# A nanobody against the DUF306 protein of Aureimonas frigidaquae

An asparagine on a helix of the target offers a side-chain amide that can both donate and accept hydrogen bonds. It belongs to the DUF306 domain-containing protein from *Aureimonas frigidaquae*, and our starting nanobody meets it with CDR2, while CDR3 lies against neighbouring strands. All structures and effects described here come from modelling, and none has been checked by experiment.

Target sequence: MALTLGLAAPLPALAQDGDTSGAAAPVGAWLVQTIEGAPTDAGVETTLVITPGGRASGTGGCNRFNAEAMIDGEQIHFGQAMATRMACQEAAMRQEAGFFAALSNITAWRVLEDGRLELTDAVGQAVLTLTRGQSA

Starting nanobody: QVKLQESGGGLVQPGESLTLSCAVSVRDFRIGGMGWYRQAPGKQREMVASINNFGYIRYLDSVKGRFTVSRDNTKNTVKLQMNSLKPEDTAIYYCNAPLPVGGKIYIYWGQGTQVTVSS

The two are predicted to dock like this:
């Protein structure tokens, strides 16, 4: 029945009453809030765009990067990041180095109750927390 | 078959050093990050150090300045130099590598090598 209540039937709307678990995270445009539990610098933006085609891109804080992003259910693995090699202020360079180091240890993802994306390592420890930064 | 093989563990006195080595049997060693984890009796396994193909490195705070991780892509090995060892470093040390194979991500662990630091 199209008005099935438990399925959150706002019909032309948010859910499109489809598979929201597969259609949203971890695919999306994300803004990094924490790296290894430490908040990012307010003056330094770190972004991560994950596509359905298995690519990741964005800025580490100074340099733009590109990497493979393999998604397998609740698992995710980032391949070798290729980045531009600009020099920026020290805060941006430190944040970027921490972000690129963090990417290499990520093995899983989950969405928190508040809608943030959390990327975790092989023992389930939070490595990155992210909010949607998408233009929609 | 993919295997990670740790070596270099042992019994040492506080302040002494050990070098752990992890040999990787896959031909394509250029996969992402590899790392060292440890598990002390009664505790959860924790990350100790990791290194990726670009040389970006992470350390557990309690080992910074004492431990150094390095990677030799020509020998398919990752090493952990442990200096100034303390009793709280006593644990089984595991190397870890996530490997994407056939659209799946497999997380490989070595069998572990025991490090014991006693007085």

Numbering runs sequentially along each chain, without an antibody scheme, and the asparagine is the target's Asn105. Every substitution is in the nanobody. Each mutant is built on, and compared with, the working design, the best one so far.

## CDR1 and its neighbouring loops

We begin with Gly33Ile in CDR1, Phe54Tyr in CDR2 and Val101Arg in CDR3, which together make predicted binding much weaker. In the working design, Gly33 grazes the target's Ser104, Phe54 rests on the target's Gln80 and Ala81, and Val101 has no lasting contact. The mutant cannot be placed reliably on the target, so we cannot read its contacts or blame a particular substitution.

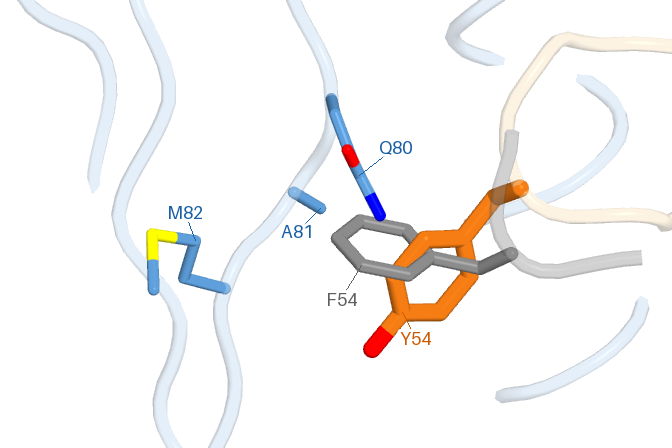
Phe54Tyr near the target's Gln80, Ala81 and Met82, with the old side chain gray, the new one orange and target residues blue. In every panel, a dashed line is a polar contact in that particular model; some don't hold up in repeat predictions, and the text doesn't count them.

With Gly33Ile alone, predicted binding is again much weaker. A branched hydrocarbon replaces a hydrogen beside the target's Ser104, and no dependable pose emerges. The surrounding loops, as they stand, may accommodate the extra bulk poorly.

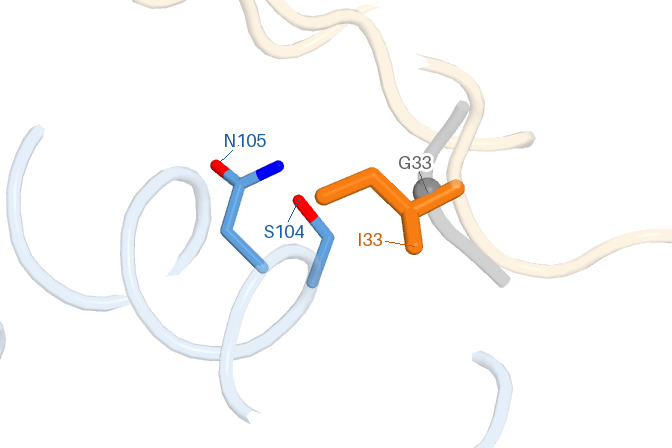
Gly33Ile by the target's Ser104 and Asn105, with the mutant overlaid on the earlier design's pose.

Combining Tyr56Arg in CDR2 with Ile105Val and Ile107Glu in CDR3 greatly weakens predicted binding. The binder's Tyr56 normally covers the target's Ala97, Phe100 and Ala101. Its Ile105 lies across the target's strands around Met70 and His77, and its Ile107 meets the target's Thr107. Hydrophobic side chains are thus shortened or exchanged for charges, but the pose is too uncertain to separate their effects.

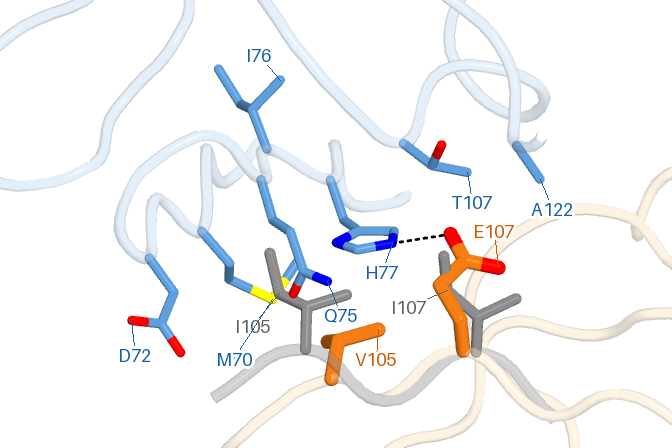
Ile105Val and Ile107Glu with the target's Met70, Asp72, His77 and Thr107.

Gly33Asp gives much weaker predicted binding. It puts a carboxylate where glycine only brushes the target's Ser104. Shielding that charge from water could be costly, although the model offers no trustworthy arrangement in which to check.

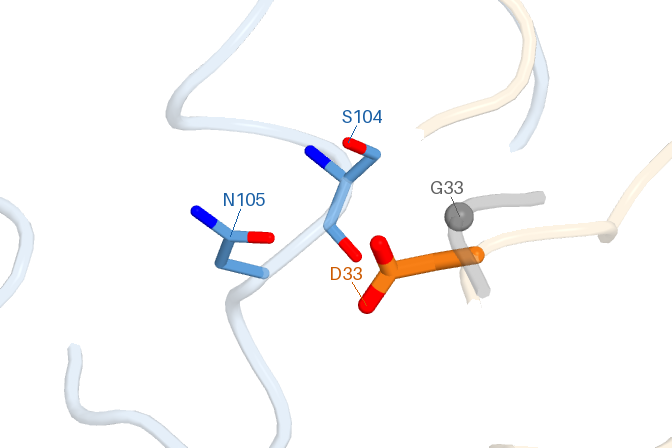
Gly33Asp beside the target's Ser104 and Asn105.

Predicted binding is also far weaker for Gly33Gln. Glutamine brings a longer, neutral side chain to the same spot near the target's Ser104, and the pose is again unresolved. Charge therefore cannot be the whole difficulty at this position.

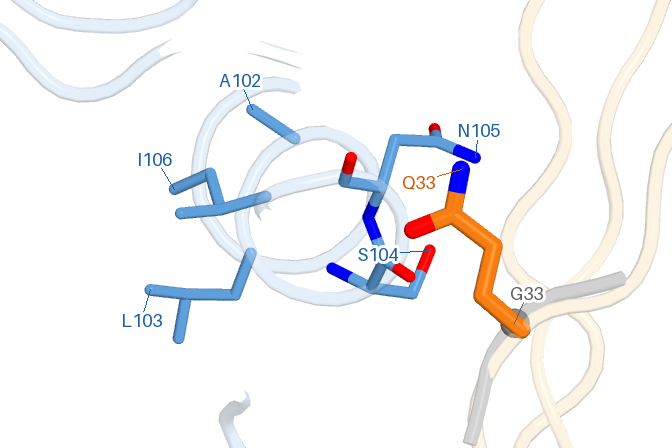
Gly33Gln near the target's Ala102 to Ile106, with the mutant superimposed on the earlier pose.

Gly33Asn weakens predicted binding too, though less severely. Its shorter amide may be easier to fit beside the target's Ser104, but without a reliable pose that remains a guess. The working design keeps its glycine.

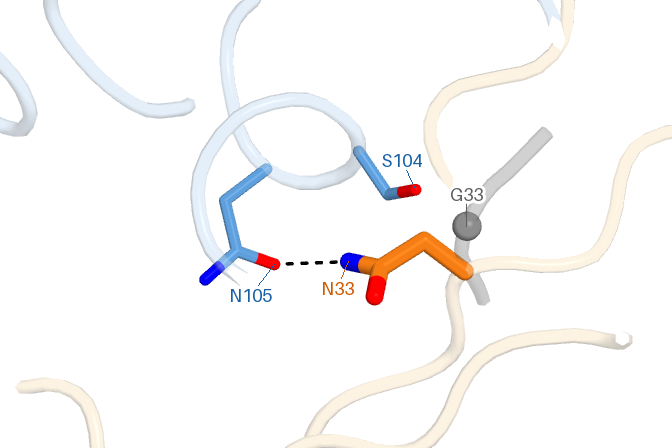
Gly33Asn next to the target's Ser104 and Asn105.

## CDR3 along the strands

Ile105Val on its own leaves predicted binding much weaker. The binder's isoleucine contacts the target's Met70, Asp72, Gln75, Ile76 and His77, and its backbone hydrogen-bonds to Asp72. Valine is only one carbon smaller, yet the model no longer settles on a pose. We can infer that the full reach of isoleucine helps seat CDR3 on these strands.

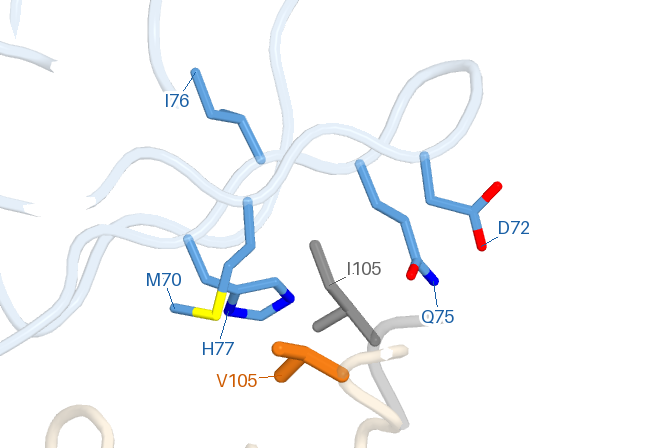
Ile105Val against the target's Met70, Asp72, Gln75, Ile76 and His77.

Pairing Gly33Ile with Lys104Arg in CDR3 yields much weaker predicted binding. The binder's Gly33 only skims the target's Ser104, and its Lys104 lightly touches the target's Met70 and Asp72. Arginine keeps the positive charge, but the mutant has no well-defined placement. Since Gly33Ile alone behaves the same way, we learn little about the arginine.

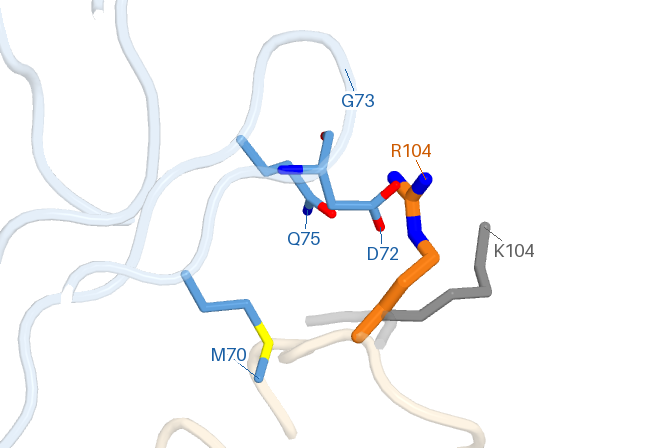
Lys104Arg near the target's Met70, Asp72 and Gln75, with the mutant laid over the earlier pose.

Asn52Ala in CDR2 together with Ile107Val in CDR3 leaves predicted binding essentially unchanged. Alanine makes lighter contact with the target's Ser104 than asparagine does, while valine still rests on the target's Thr107. Elsewhere, the binder's Arg58 gains the target's Ala102, and its Phe54 loses the target's Ala81. The smaller pair seems tolerated, but is not carried forward.

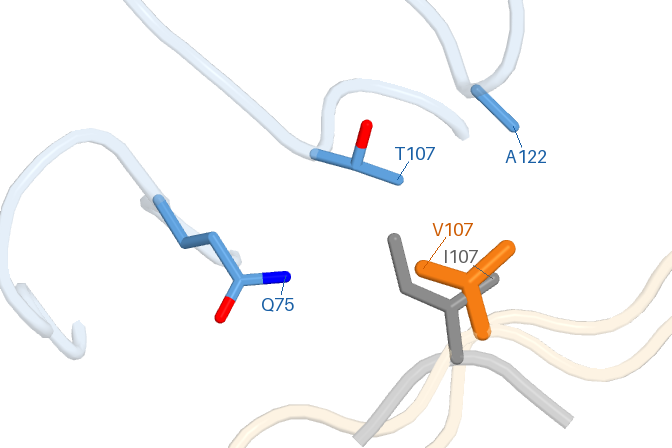
Ile107Val with the target's Gln75, Thr107 and Ala122.

## CDR2 and CDR1 around the helix

Predicted binding becomes much weaker with Tyr56Arg alone. The tyrosine ring lies on a nonpolar patch formed by the target's Ala97, Phe100 and Ala101. A flexible, charged arginine is probably a poor cover for that surface, and the mutant finds no convincing pose.

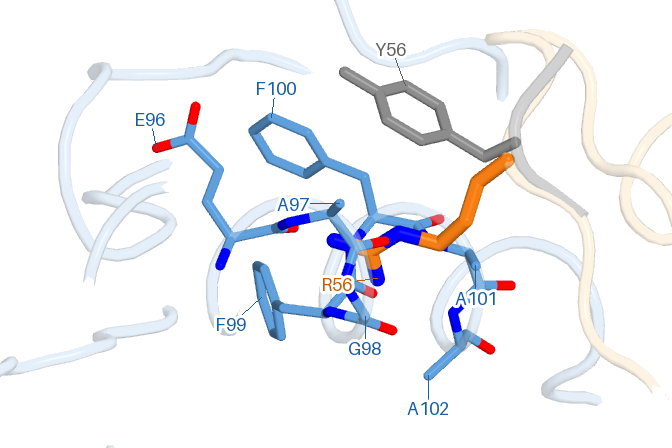
Tyr56Arg by the target's Ala97, Phe100 and Ala101, with the mutant overlaid on the earlier pose.

Gly32Lys in CDR1 makes predicted binding weaker. The glycine has only a glancing contact with the target's His77, and the mutant's position is uncertain. Lysine might crowd that histidine or restrict the loop's backbone, but the contacts do not tell us.

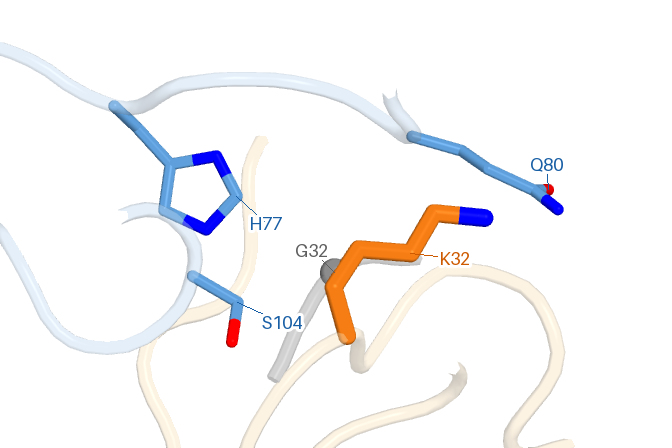
Gly32Lys near the target's His77, Gln80 and Ser104.

For Ile57Leu in CDR2, predicted binding stays about the same. Either isomer just brushes the target's Ala101, consistent with a peripheral position. The binder's Asn52 gains a hydrogen bond to the target's Ser104, and its Ile107 reaches the target's Ala122, without any clear benefit. The starting sequence remains the working design.

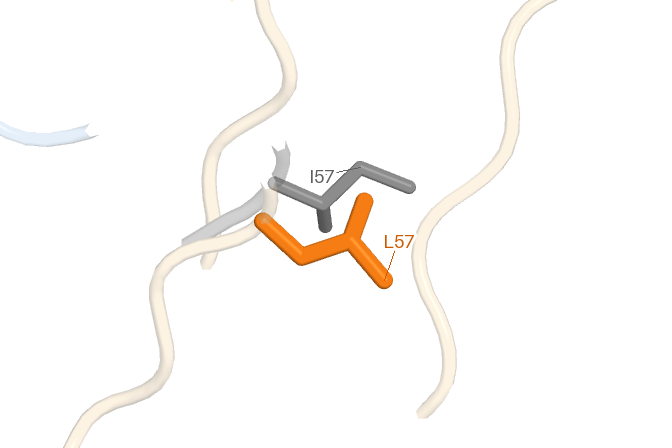
Ile57Leu, with no target residue near enough to be drawn.

## Across the three loops

Gly33Ile and Phe54Tyr, combined with Pro100Leu in CDR3, make predicted binding stronger. Where glycine hardly reached the target's Ser104, Ile33 now sits against both Ser104 and Asn105. Tyr54 contacts the target's Gly79 and Gln80 instead of Gln80 and Ala81, and Leu100 keeps the proline's partners, the target's Met70 and His77. Nearby, the binder's Tyr56 shifts from the target's Ala101 to Ser104, and its Pro98 loses the target's His77 and Thr107.

So position 33 can hold a large side chain in a suitable setting. This mutant differs from the opening one only in having Pro100Leu instead of Val101Arg. Removing proline may let the loops adjust around Ile33, but no substitution here earns the credit alone. All three enter the working design.

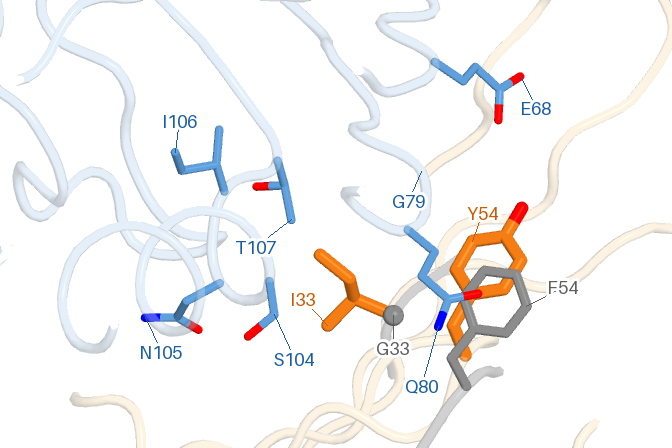
Phe54Tyr and Gly33Ile with the target's Gly79, Gln80, Ser104 and Asn105, the earlier binder laid onto the mutant's pose.

Asn52Gly, Tyr54Phe and Ile105Thr together give far weaker predicted binding. They remove a side chain that grazes the target's Ser104, take the hydroxyl off the ring beside its Gly79 and Gln80, and put a small polar residue against its Met70 and Ile76. No reliable pose remains. The result with Ile105Val makes the threonine a plausible cause, though it is not isolated.

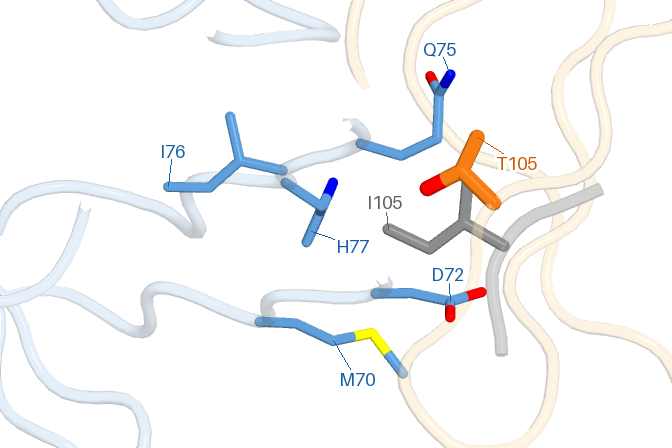
Ile105Thr by the target's Met70, Asp72, Gln75, Ile76 and His77, with the mutant superimposed on the earlier pose.

With Pro98Val in CDR3, predicted binding is much stronger. The proline has no persistent contact in the working design, and valine only grazes the target's Thr107, so the benefit is probably indirect. The binder's Ile33 and Ile105 both gain the target's His77, and framework Tyr37 hydrogen-bonds to the backbone of the target's Ala122. In exchange, the binder's Arg30 loses a salt bridge to the target's Glu68, and its Arg58 packs less closely against the target's Glu36. Releasing the proline ring may allow CDR3 to settle more snugly. Val98 is kept.

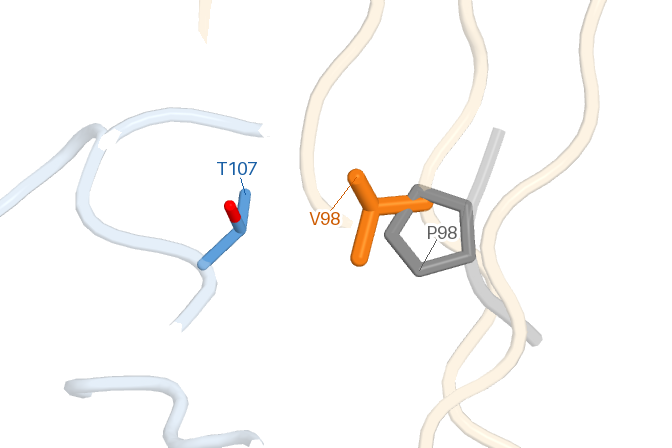
Pro98Val beside the target's Thr107.

## The flanks of CDR2 and CDR3

Arg58Gly in CDR2 makes predicted binding much weaker. The arginine forms a salt bridge with the target's Glu36 and lies along its Ala101, Asn105 and Val127. Glycine retains only faint contact with the target's Ala101, Ser104 and Asn105. Losing both the charge pair and the long packing surface is the likely explanation, so Arg58 stays.

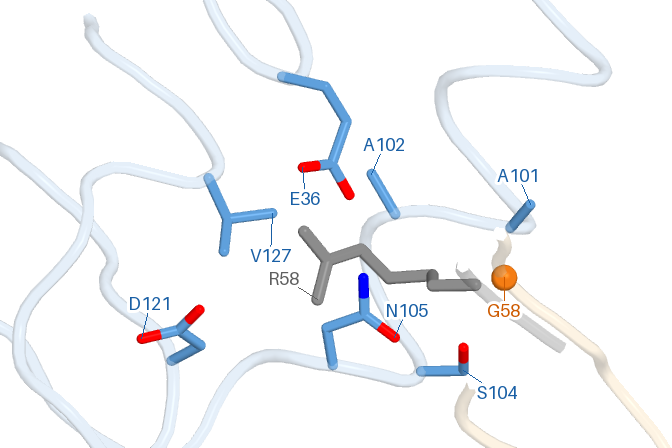
Arg58Gly with the target's Glu36, Ala101, Asn105 and Val127.

Predicted binding is stronger when Asn52Ala is joined by Gly103Arg in CDR3. Ala52 nestles against the target's Ser104, whereas asparagine only skimmed Ser104 and Asn105. Arg103, like the glycine, stays at the fringe of the target's Met70 and Asp72, now brushing Ile71 as well, and shows no salt bridge. New hydrogen bonds link the binder's Ile51 backbone to the target's Asn105, and its Tyr54 to the backbone of the target's Phe78 and Gly79.

A smaller residue at 52 may let CDR2 approach more closely. However, Asn52Ala brought no gain in its earlier pairing, and neither substitution is tested alone. Both are carried forward.

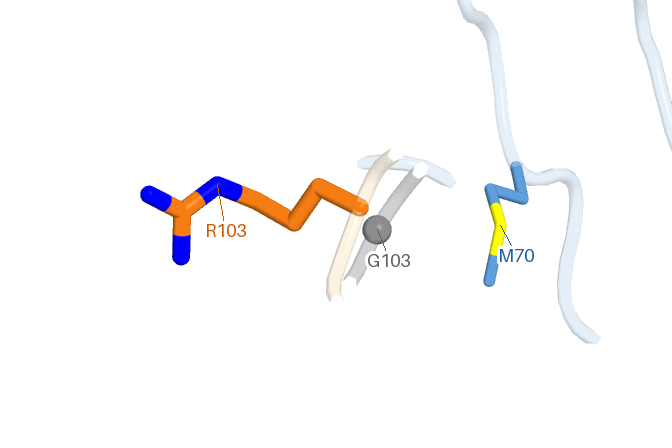
Gly103Arg near the target's Met70.

## The interface as a whole

This mutant is the best design overall, carrying Gly33Ile, Asn52Ala, Phe54Tyr, Pro98Val, Pro100Leu and Gly103Arg. Its predicted binding is much stronger than that of the starting nanobody, and its interface is modelled with confidence.

Final nanobody: QVKLQESGGGLVQPGESLTLSCAVSVRDFRIGIMGWYRQAPGKQREMVASIANYGYIRYLDSVKGRFTVSRDNTKNTVKLQMNSLKPEDTAIYYCNAVLLVGRKIYIYWGQGTQVTVSS

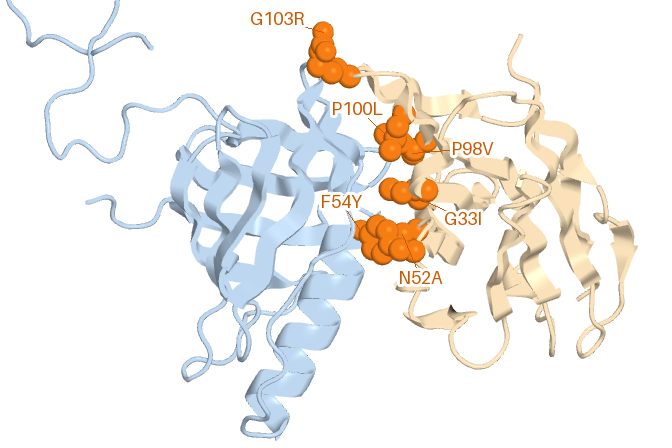
The whole final complex, with the target pale blue, the binder pale orange and side chains that differ from the start as orange spheres.

On the target's helix, the predictions favor an aromatic Tyr56 over Phe100 and Ala101, and hydrogen bonds to Asn105 from the binder's Ser50 and CDR2 backbone. They favor a long, positive Arg58 reaching the target's Glu36. On the strands, they favor a full-sized hydrophobic Ile105 spanning the target's Met70 and His77, with its backbone bonded to Asp72. In the final model, the binder's Arg30 and Lys104 also pair with the target's Glu68 and Asp72, respectively, and framework Tyr37, Arg45 and Trp109 cover the target's loop at Ala122 and Val123.

The predictions also favor valine over proline at binder position 98. Hydrophobic Ile33 and Leu100, hydrogen-bonding Tyr54, small Ala52 and peripheral Arg103 are supported only in combination. They argue against shortening the binder's Ile105, stripping Arg58, putting arginine at 56 or lysine at 32, and enlarging position 33 without accompanying changes in the neighbouring loops.